User: The target is a thioesterase domain-containing protein from Actinomycetota, possibly just one domain of it: MENPFEDRRTFVGYTGIEMTEIGPDCAAGRLVITEDHHQPYGIVHGGVYCTLSETVASTGAATWAQAQGMAGAVGLTNITNFLKATTSGTLHAVATPVHRGRTQQIWNVEITREEDGRLVAQSQVRLQNVRDVSAF
The starting minibinder is: MSREEALRLMDRVLAAVKERNKGFGEFEIRHELEGDANKVFVRKKGRELRMPVYLPGFRSEAMIANYVDYFARIFLRNQ

The two are predicted to dock like this:
């Protein structure tokens, strides 16, 4: 991949997830829930939380890797606990590091509803550091 | 790269990102040096995206511009 950030349709763009904070020690994002995020019974699909967690964790991990002179990071494992069913409103995700090593990172993600502050999902995401863009 | 060269590079990057995203109406984009990072700020309708750019992690000016544009575009689209 010559330029991985070239403007093209991406899954994150498709979902409506936006980053609100990008940093090596913390990353945050938000998602306004629409009917496109629902599963057939009318609650937010579990995969939405997985995607939101993956996005904010990988952005934080990649930012830290870049601060270390590496190219970024790619996901290896995503474990997401779905704690409360949600139908509408806005999700807020905050990712913070658990471990940042030479080859791998682990980030914790908490997803809350902006409207009442309730924790609705929690994840740990493990990522592989990537030393240069040629490895992509 | 000297501090001056980095600031001029970021000037060009932000000018390119501003042009690419002019279709989203009025917004502000600026940069400043904070410690070892070139921080970029994108502001629209009272909301702000803040992101660091660590220049050594990028192979070219074009790559830096696309990196900033990727996050800026998603932020601006949602405003």
């Amino acid at each position: 991949m010559e330029n991985p950030f070239e403007d093209r349709r991406t899954f994150v763009g498709y979902t409506g997830i936006e980053m609100t904070e990008i940093g090596p020690d913390c990353a945050a994002g938000r998602l306004v829930i629409t009917e496109d995020h629902h599963q057939p019974y009318g609650i937010v699909h579990g995969g939405v939380y997985c995607t939101l967690s993956e996005t904010v964790a990988s952005t934080g991990a990649a930012t830290w890797a870049q601060a270390q002179g590496m190219a970024g990071a790619v996901g290896l494992t995503n474990i997401t606990n779905f704690l409360k069913a949600t139908t509408s409103g806005t999700l807020h995700a905050v990712a913070t590091p658990v471990h940042r090593g030479r080859t791998q990172q682990i980030w914790n993600v908490e997803i809350t509803r902006e409207e009442d502050g309730r924790l609705v999902a929690q994840s740990q995401v493990r990522l592989q550091n990537v030393r240069d863009v040629s490895a992509f | 790269m000297s501090r001056e060269e980095a600031l001029r590079l970021m000037d060009r990057v932000l000018a390119a990102v501003k042009e690419r995203n002019k279709g989203f109406g009025e917004f502000e984009i600026r940069h400043e040096l904070e410690g070892d990072a070139n921080k970029v700020f994108v502001r629209k309708k009272g909301r702000e995206l803040r992101m660091p750019v660590y220049l050594p992690g990028f192979r070219s000016e074009a790559m830096i511009a696309n990196y900033v544009d990727y996050f800026a575009r998603i932020f601006l689209r949602n405003q």
Where do they meet?

Reply: The binder's third strand runs along the target strand bearing Thr20, Glu21 and Ile22. Its second helix lies across target Phe5, Thr10, Glu18, Met19 and Thr59, and the loop between them reaches target Gln66 and Ala67. Every structure and effect here is computed, and none is measured. Each mutant is compared with the reference, the best design so far.

User: What does N66V/N78Y do in the binder's second helix?

Reply: Computed binding goes down. In the reference, binder Asn66 hydrogen-bonds to target Asn3, and binder Asn78 to target Glu18 and the Gly16 backbone. Losing these amides may matter, but the mutant has no reliable pose, and the swaps cannot be judged separately.

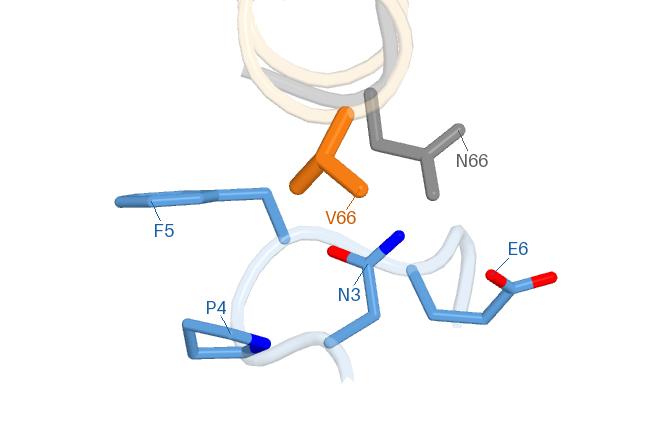
N66V overlaid on the earlier pose near target Asn3, Phe5 and Glu6, with the old side chain gray, the new one orange and target residues blue. In every panel, a dashed line is a polar contact in that particular model; the text counts only contacts that most of the models share.

User: And L49S/Q79R, in the third strand and at the C-terminus?

Reply: Predicted binding is reduced. Binder Leu49 rests against target Thr20 and Ile22, while binder Gln79 hydrogen-bonds to target Glu18. Serine offers less nonpolar surface, but with the mutant's placement uncertain, either swap could be responsible.

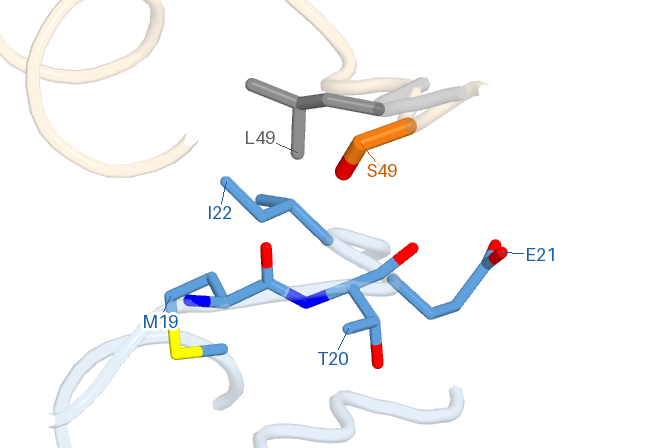
L49S overlaid on the earlier pose near target Thr20 and Ile22.

User: What about E48P, in that same strand?

Reply: It lowers computed binding and leaves the pose uncertain. Binder Glu48 only grazes target Thr20, so lost contact explains little. Proline lacks a backbone NH and may distort the strand.

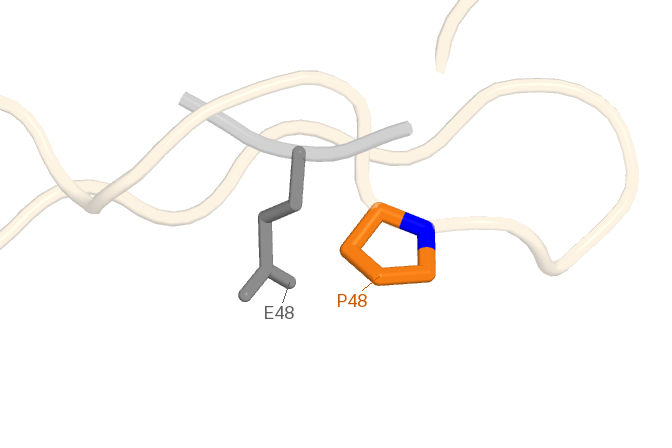
E48P overlaid on the earlier pose, with no target residue close enough to draw.

User: How does N66D/Y67W fare in the second helix?

Reply: Predicted binding is greatly improved, and this mutant becomes the reference. Binder Tyr67 touched target Phe5 and hydrogen-bonded to target Gln66; the tryptophan lies against the target's helical Ala62 and Gln66. Binder Asp66 gives up the asparagine's contacts with target Asn3, Phe5 and Glu6.

Elsewhere, binder Tyr54, Phe58 and Ile74 gain contact with target Thr63, Gln66 and Val12, respectively, while binder Leu49 loses its packing and binder Arg50 its salt bridge to target Glu21. The broad indole may seat the binder better on the target helix, though neither swap is tested alone.

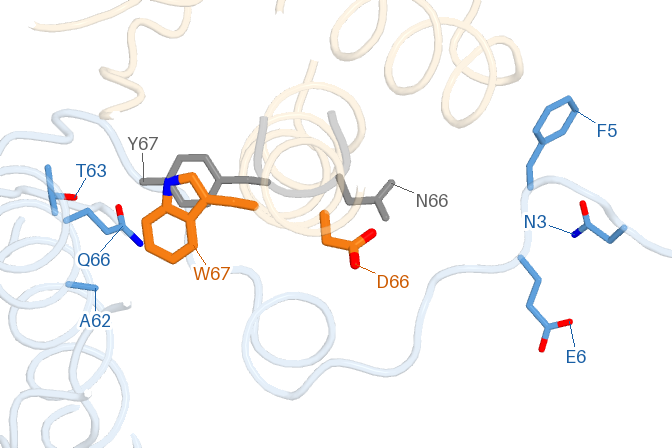
N66D/Y67W with target Asn3, Phe5, Ala62 and Gln66.

User: Next is G23D/D69E, in a loop and the second helix.

Reply: Computed binding stays about level, so the reference stands. Binder Asp23 leans on target Phe5, which the glycine only brushed. Neither acid at binder position 69 makes lasting contact.

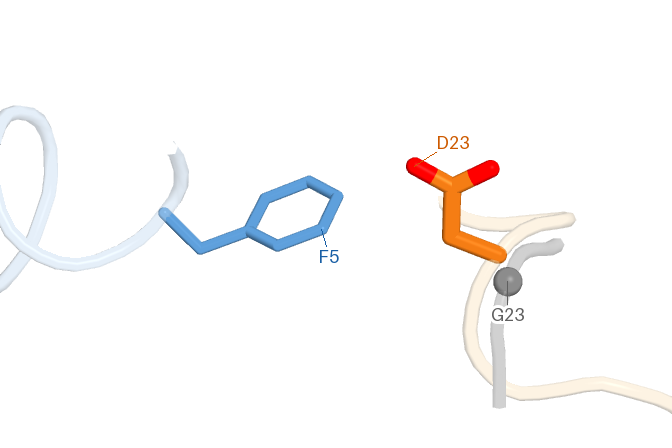
G23D beside target Phe5.

User: What happens with L7E/I74N, one swap in each helix?

Reply: Computed binding goes up, and both swaps carry forward. Binder position 7 makes no stable target contact either way. Binder Ile74 lay against target Val12 and Glu18, whereas Asn74 hydrogen-bonds to the backbone of target Ile17 and Met19. Binder Leu49 also regains target Ile22, and binder Pro52 meets target Gly23. An amide plausibly suits that exposed backbone, although L7E may contribute indirectly.

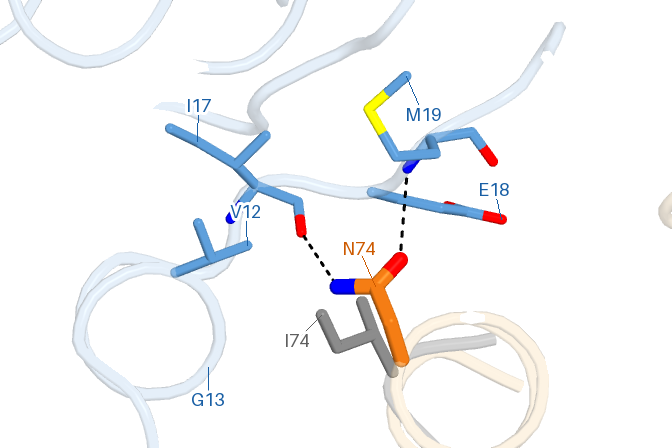
I74N among target Val12, Ile17, Glu18 and Met19.

User: And P56V, in the loop after the third strand?

Reply: This swap improves predicted binding and joins the reference. Binder Val56 sits against target Gly69, which proline scarcely reached. Glycine leaves room for a branched side chain, which may explain the gain. Binder Arg47 also leaves the like-charged target Arg30, while binder Arg59 loses its packing on target Asp132.

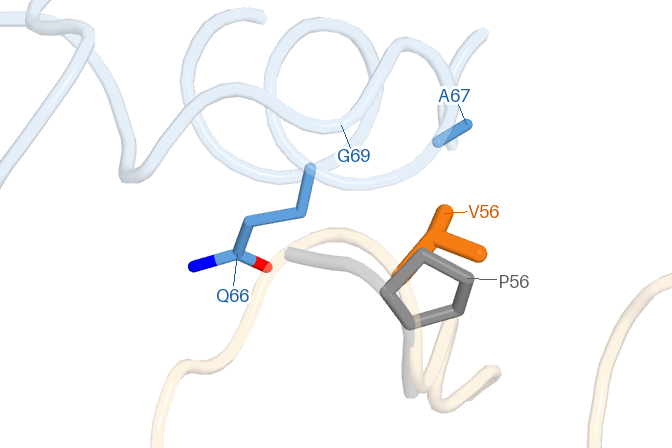
P56V near target Gln66, Ala67 and Gly69.

User: What does M63G/F71Y do in the second helix?

Reply: Predicted binding is essentially unchanged, and the mutant is set aside. Binder Tyr71 keeps the phenylalanine's contacts with target Met19, Ile22 and Thr59, adding a hydrogen bond to Thr59. Binder Gly63 loses the methionine's contact with target Val133. The effects may cancel, or both may be small.

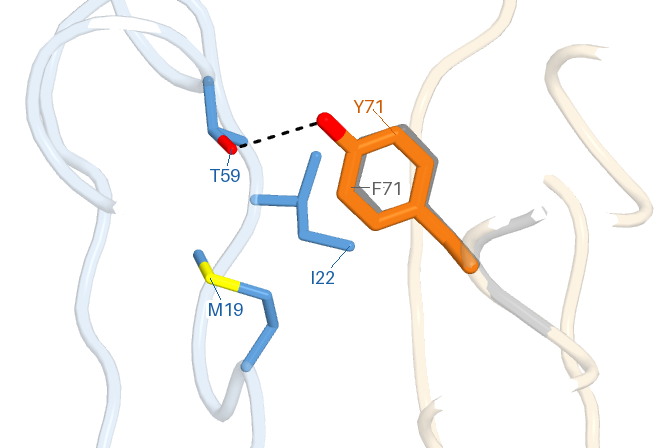
F71Y with target Met19, Ile22 and Thr59.

User: What about S2T, at the binder's N-terminus?

Reply: Computed binding hardly moves. Neither residue engages the target consistently, and serine stays.

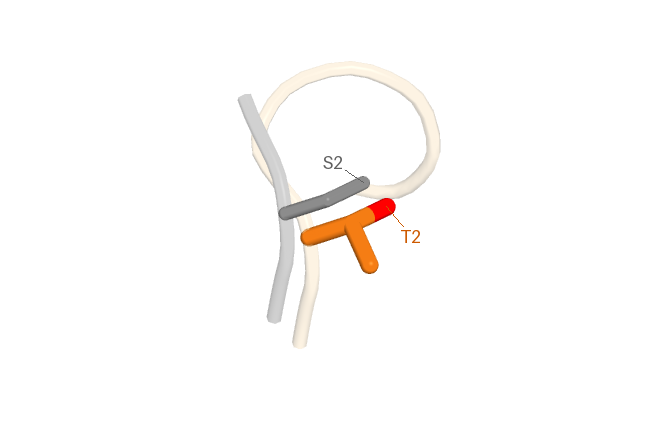
S2T, with no target residue close enough to draw.

User: And R73Q, in the second helix?

Reply: It leaves predicted binding about the same and is not kept. Binder Arg73 formed a salt bridge with target Asp7 at the start but only skims it in the reference, so glutamine probably has little to lose by letting go.

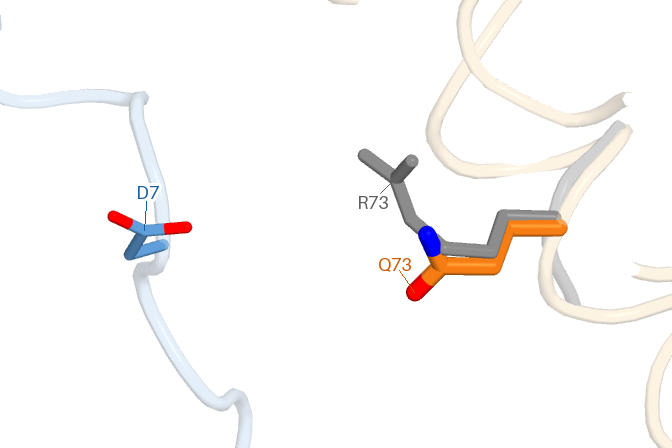
R73Q near target Asp7.

User: How does L49W fare in the third strand?

Reply: Predicted binding is reduced, so leucine remains. Binder Trp49 keeps the contact with target Ile22 and adds a hydrogen bond to the target's Met19 backbone, while binder Trp67 picks up target Ala62. These gains do not explain the decline; the bulky ring may fit awkwardly.

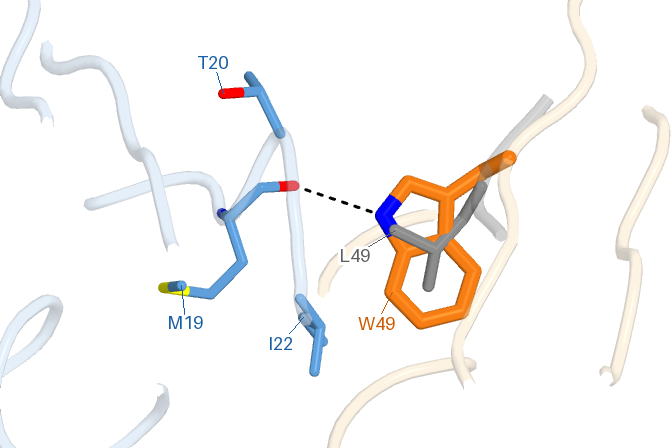
L49W with target Met19, Thr20 and Ile22.

User: What about L49Q/D69A?

Reply: There is no clear change in computed binding, and neither swap is kept. Binder Gln49 touches target Ile22 as leucine does, and binder Ala69 comes just within reach of target Asp7. Position 49 may depend more on moderate size than on being strictly nonpolar.

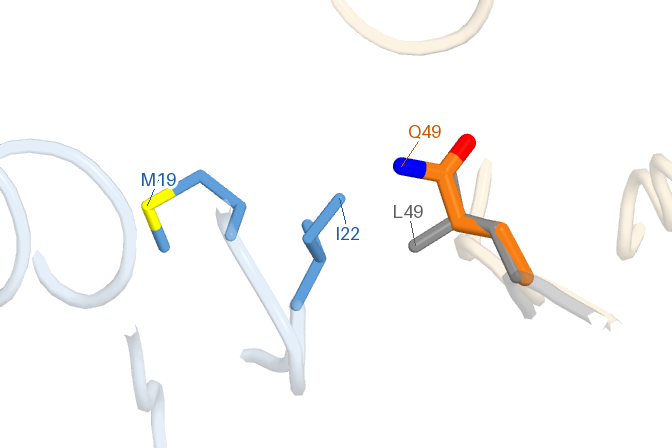
L49Q beside target Met19 and Ile22.

User: And P52A, further along that strand?

Reply: Up goes computed binding, making this the new reference. Binder Pro52 rested on target Ile22 and Gly23; Ala52 makes a backbone-to-backbone hydrogen bond with Ile22. Alanine supplies the NH that proline lacks, which likely extends the strand pairing.

Binder Leu49 also reaches target Met19, and binder Arg47 returns to target Arg30. The gain comes even though binder Tyr54 leaves target Gln66 and binder Asn74 loses its hydrogen bonds to the target backbone.

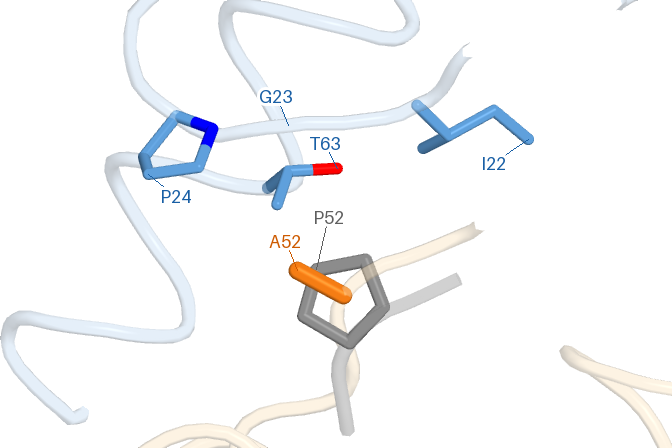
P52A with target Ile22, Gly23, Pro24 and Thr63.

User: What does G23L/F71L do, in a loop and the second helix?

Reply: Computed binding goes down sharply, and the reference stands. Binder Leu71 keeps only target Ile22, losing the ring's contacts with Met19 and Thr59, and binder Asn78 loses its hydrogen bond to target Glu18. Leucine probably underfills this patch. Binder position 23 has no lasting target contact before or after, but replacing its glycine could strain the loop.

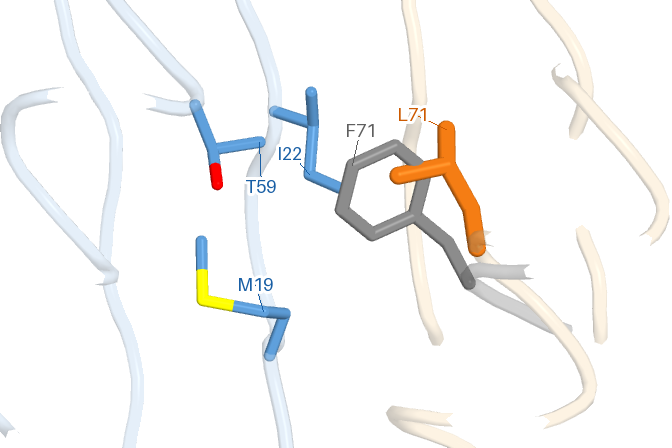
F71L with target Met19, Ile22 and Thr59.

User: And E19R, in the first helix?

Reply: Predicted binding is effectively unchanged, so glutamate stays. Neither side chain holds a target contact, which probably explains why reversing the charge matters little.

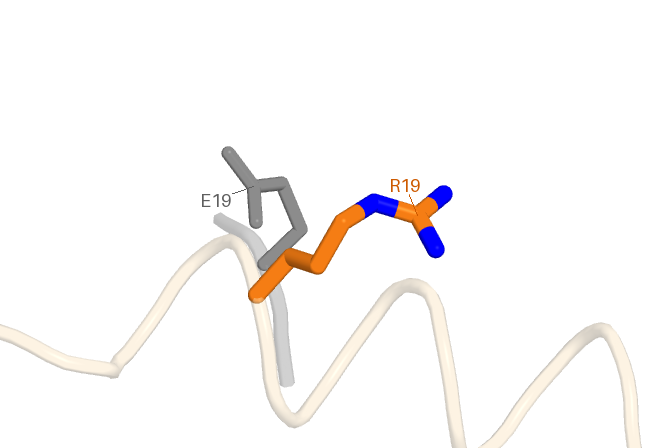
E19R, with no target residue close enough to draw.

User: How about R20F/F58N, in the first helix and a loop?

Reply: Computed binding comes out much the same, and the mutant is dropped. Binder Phe20 covers target Asn3, Pro4 and Phe5, where arginine only grazed Phe5, but binder Asn58 loses the ring's contact with target Gln66. Binder Val56 and Arg59 gain target Ala67 and Gln66, respectively. A salt bridge forms between binder Asp66 and target Arg8, while that between binder Arg59 and target Asp132 breaks. Gains and losses may balance.

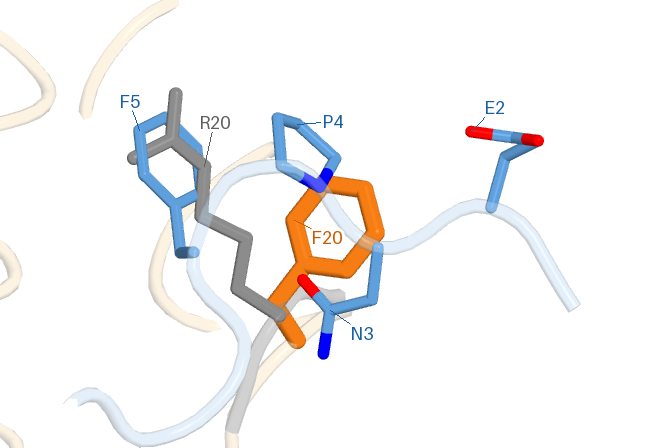
R20F near target Asn3, Pro4 and Phe5.

User: What does Y70R do in the second helix?

Reply: It makes little difference to predicted binding and is not kept. Binder Tyr70 lies on target Thr10, while arginine lies on target Phe5, apparently an even trade.

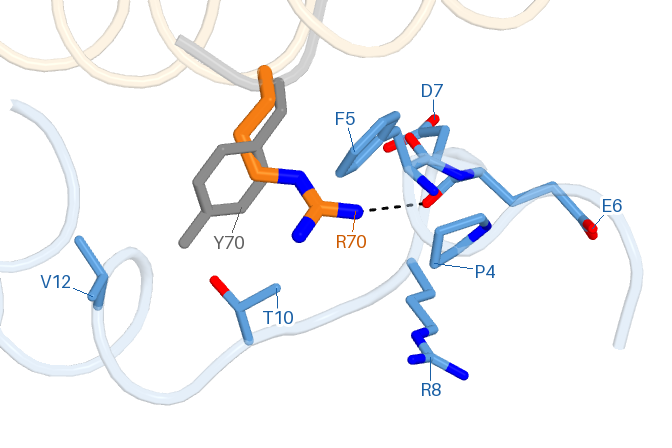
Y70R among target Phe5, Asp7, Arg8 and Thr10.

User: Which design is best overall?

Reply: The one carrying L7E/P52A/P56V/N66D/Y67W/I74N. Its predicted binding is far better than the start's, and its interface is modelled with confidence.

Its sequence is: MSREEAERLMDRVLAAVKERNKGFGEFEIRHELEGDANKVFVRKKGRELRMAVYLVGFRSEAMIADWVDYFARNFLRNQ

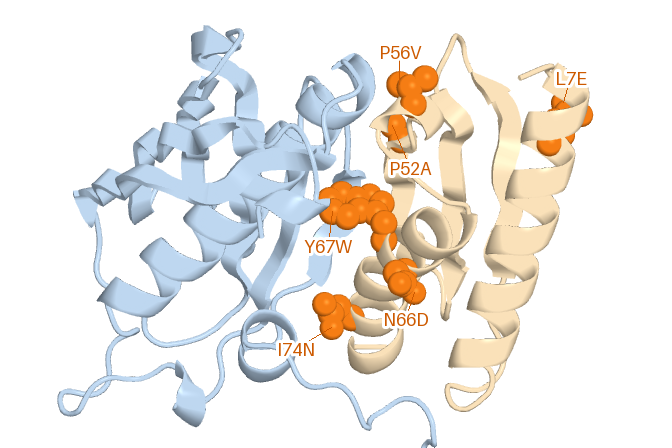
The final complex, with the target pale blue, the binder pale orange and side chains that differ from the start as orange spheres.

User: So what does this target want from a binder?

Reply: The predictions favor a strand whose backbone pairs with target Thr20 and Ile22 through binder positions 50 and 52. Alanine suits 52, a medium-sized side chain such as leucine suits 49, and binder Arg50 forms a salt bridge with target Glu21.

In the binder's second helix, they favor an aromatic ring at 71 over target Met19, Ile22 and Thr59, and Trp67 against target Ala62 and Gln66, though the latter is only tested alongside Asp66. Binder Asn78 and Gln79 give target Glu18 polar partners. Asn74 arrives in an improved mutant, but its hydrogen bonds do not persist. In the binder's loop, valine at 56 suits target Gly69, with Tyr54 and Phe58 covering the neighboring target helix.

The predictions argue against proline at binder positions 48, 52 and 56, tryptophan at 49 and, less certainly, shrinking the ring at 71. Extra contact with target Phe5 brings no net gain in these mutants.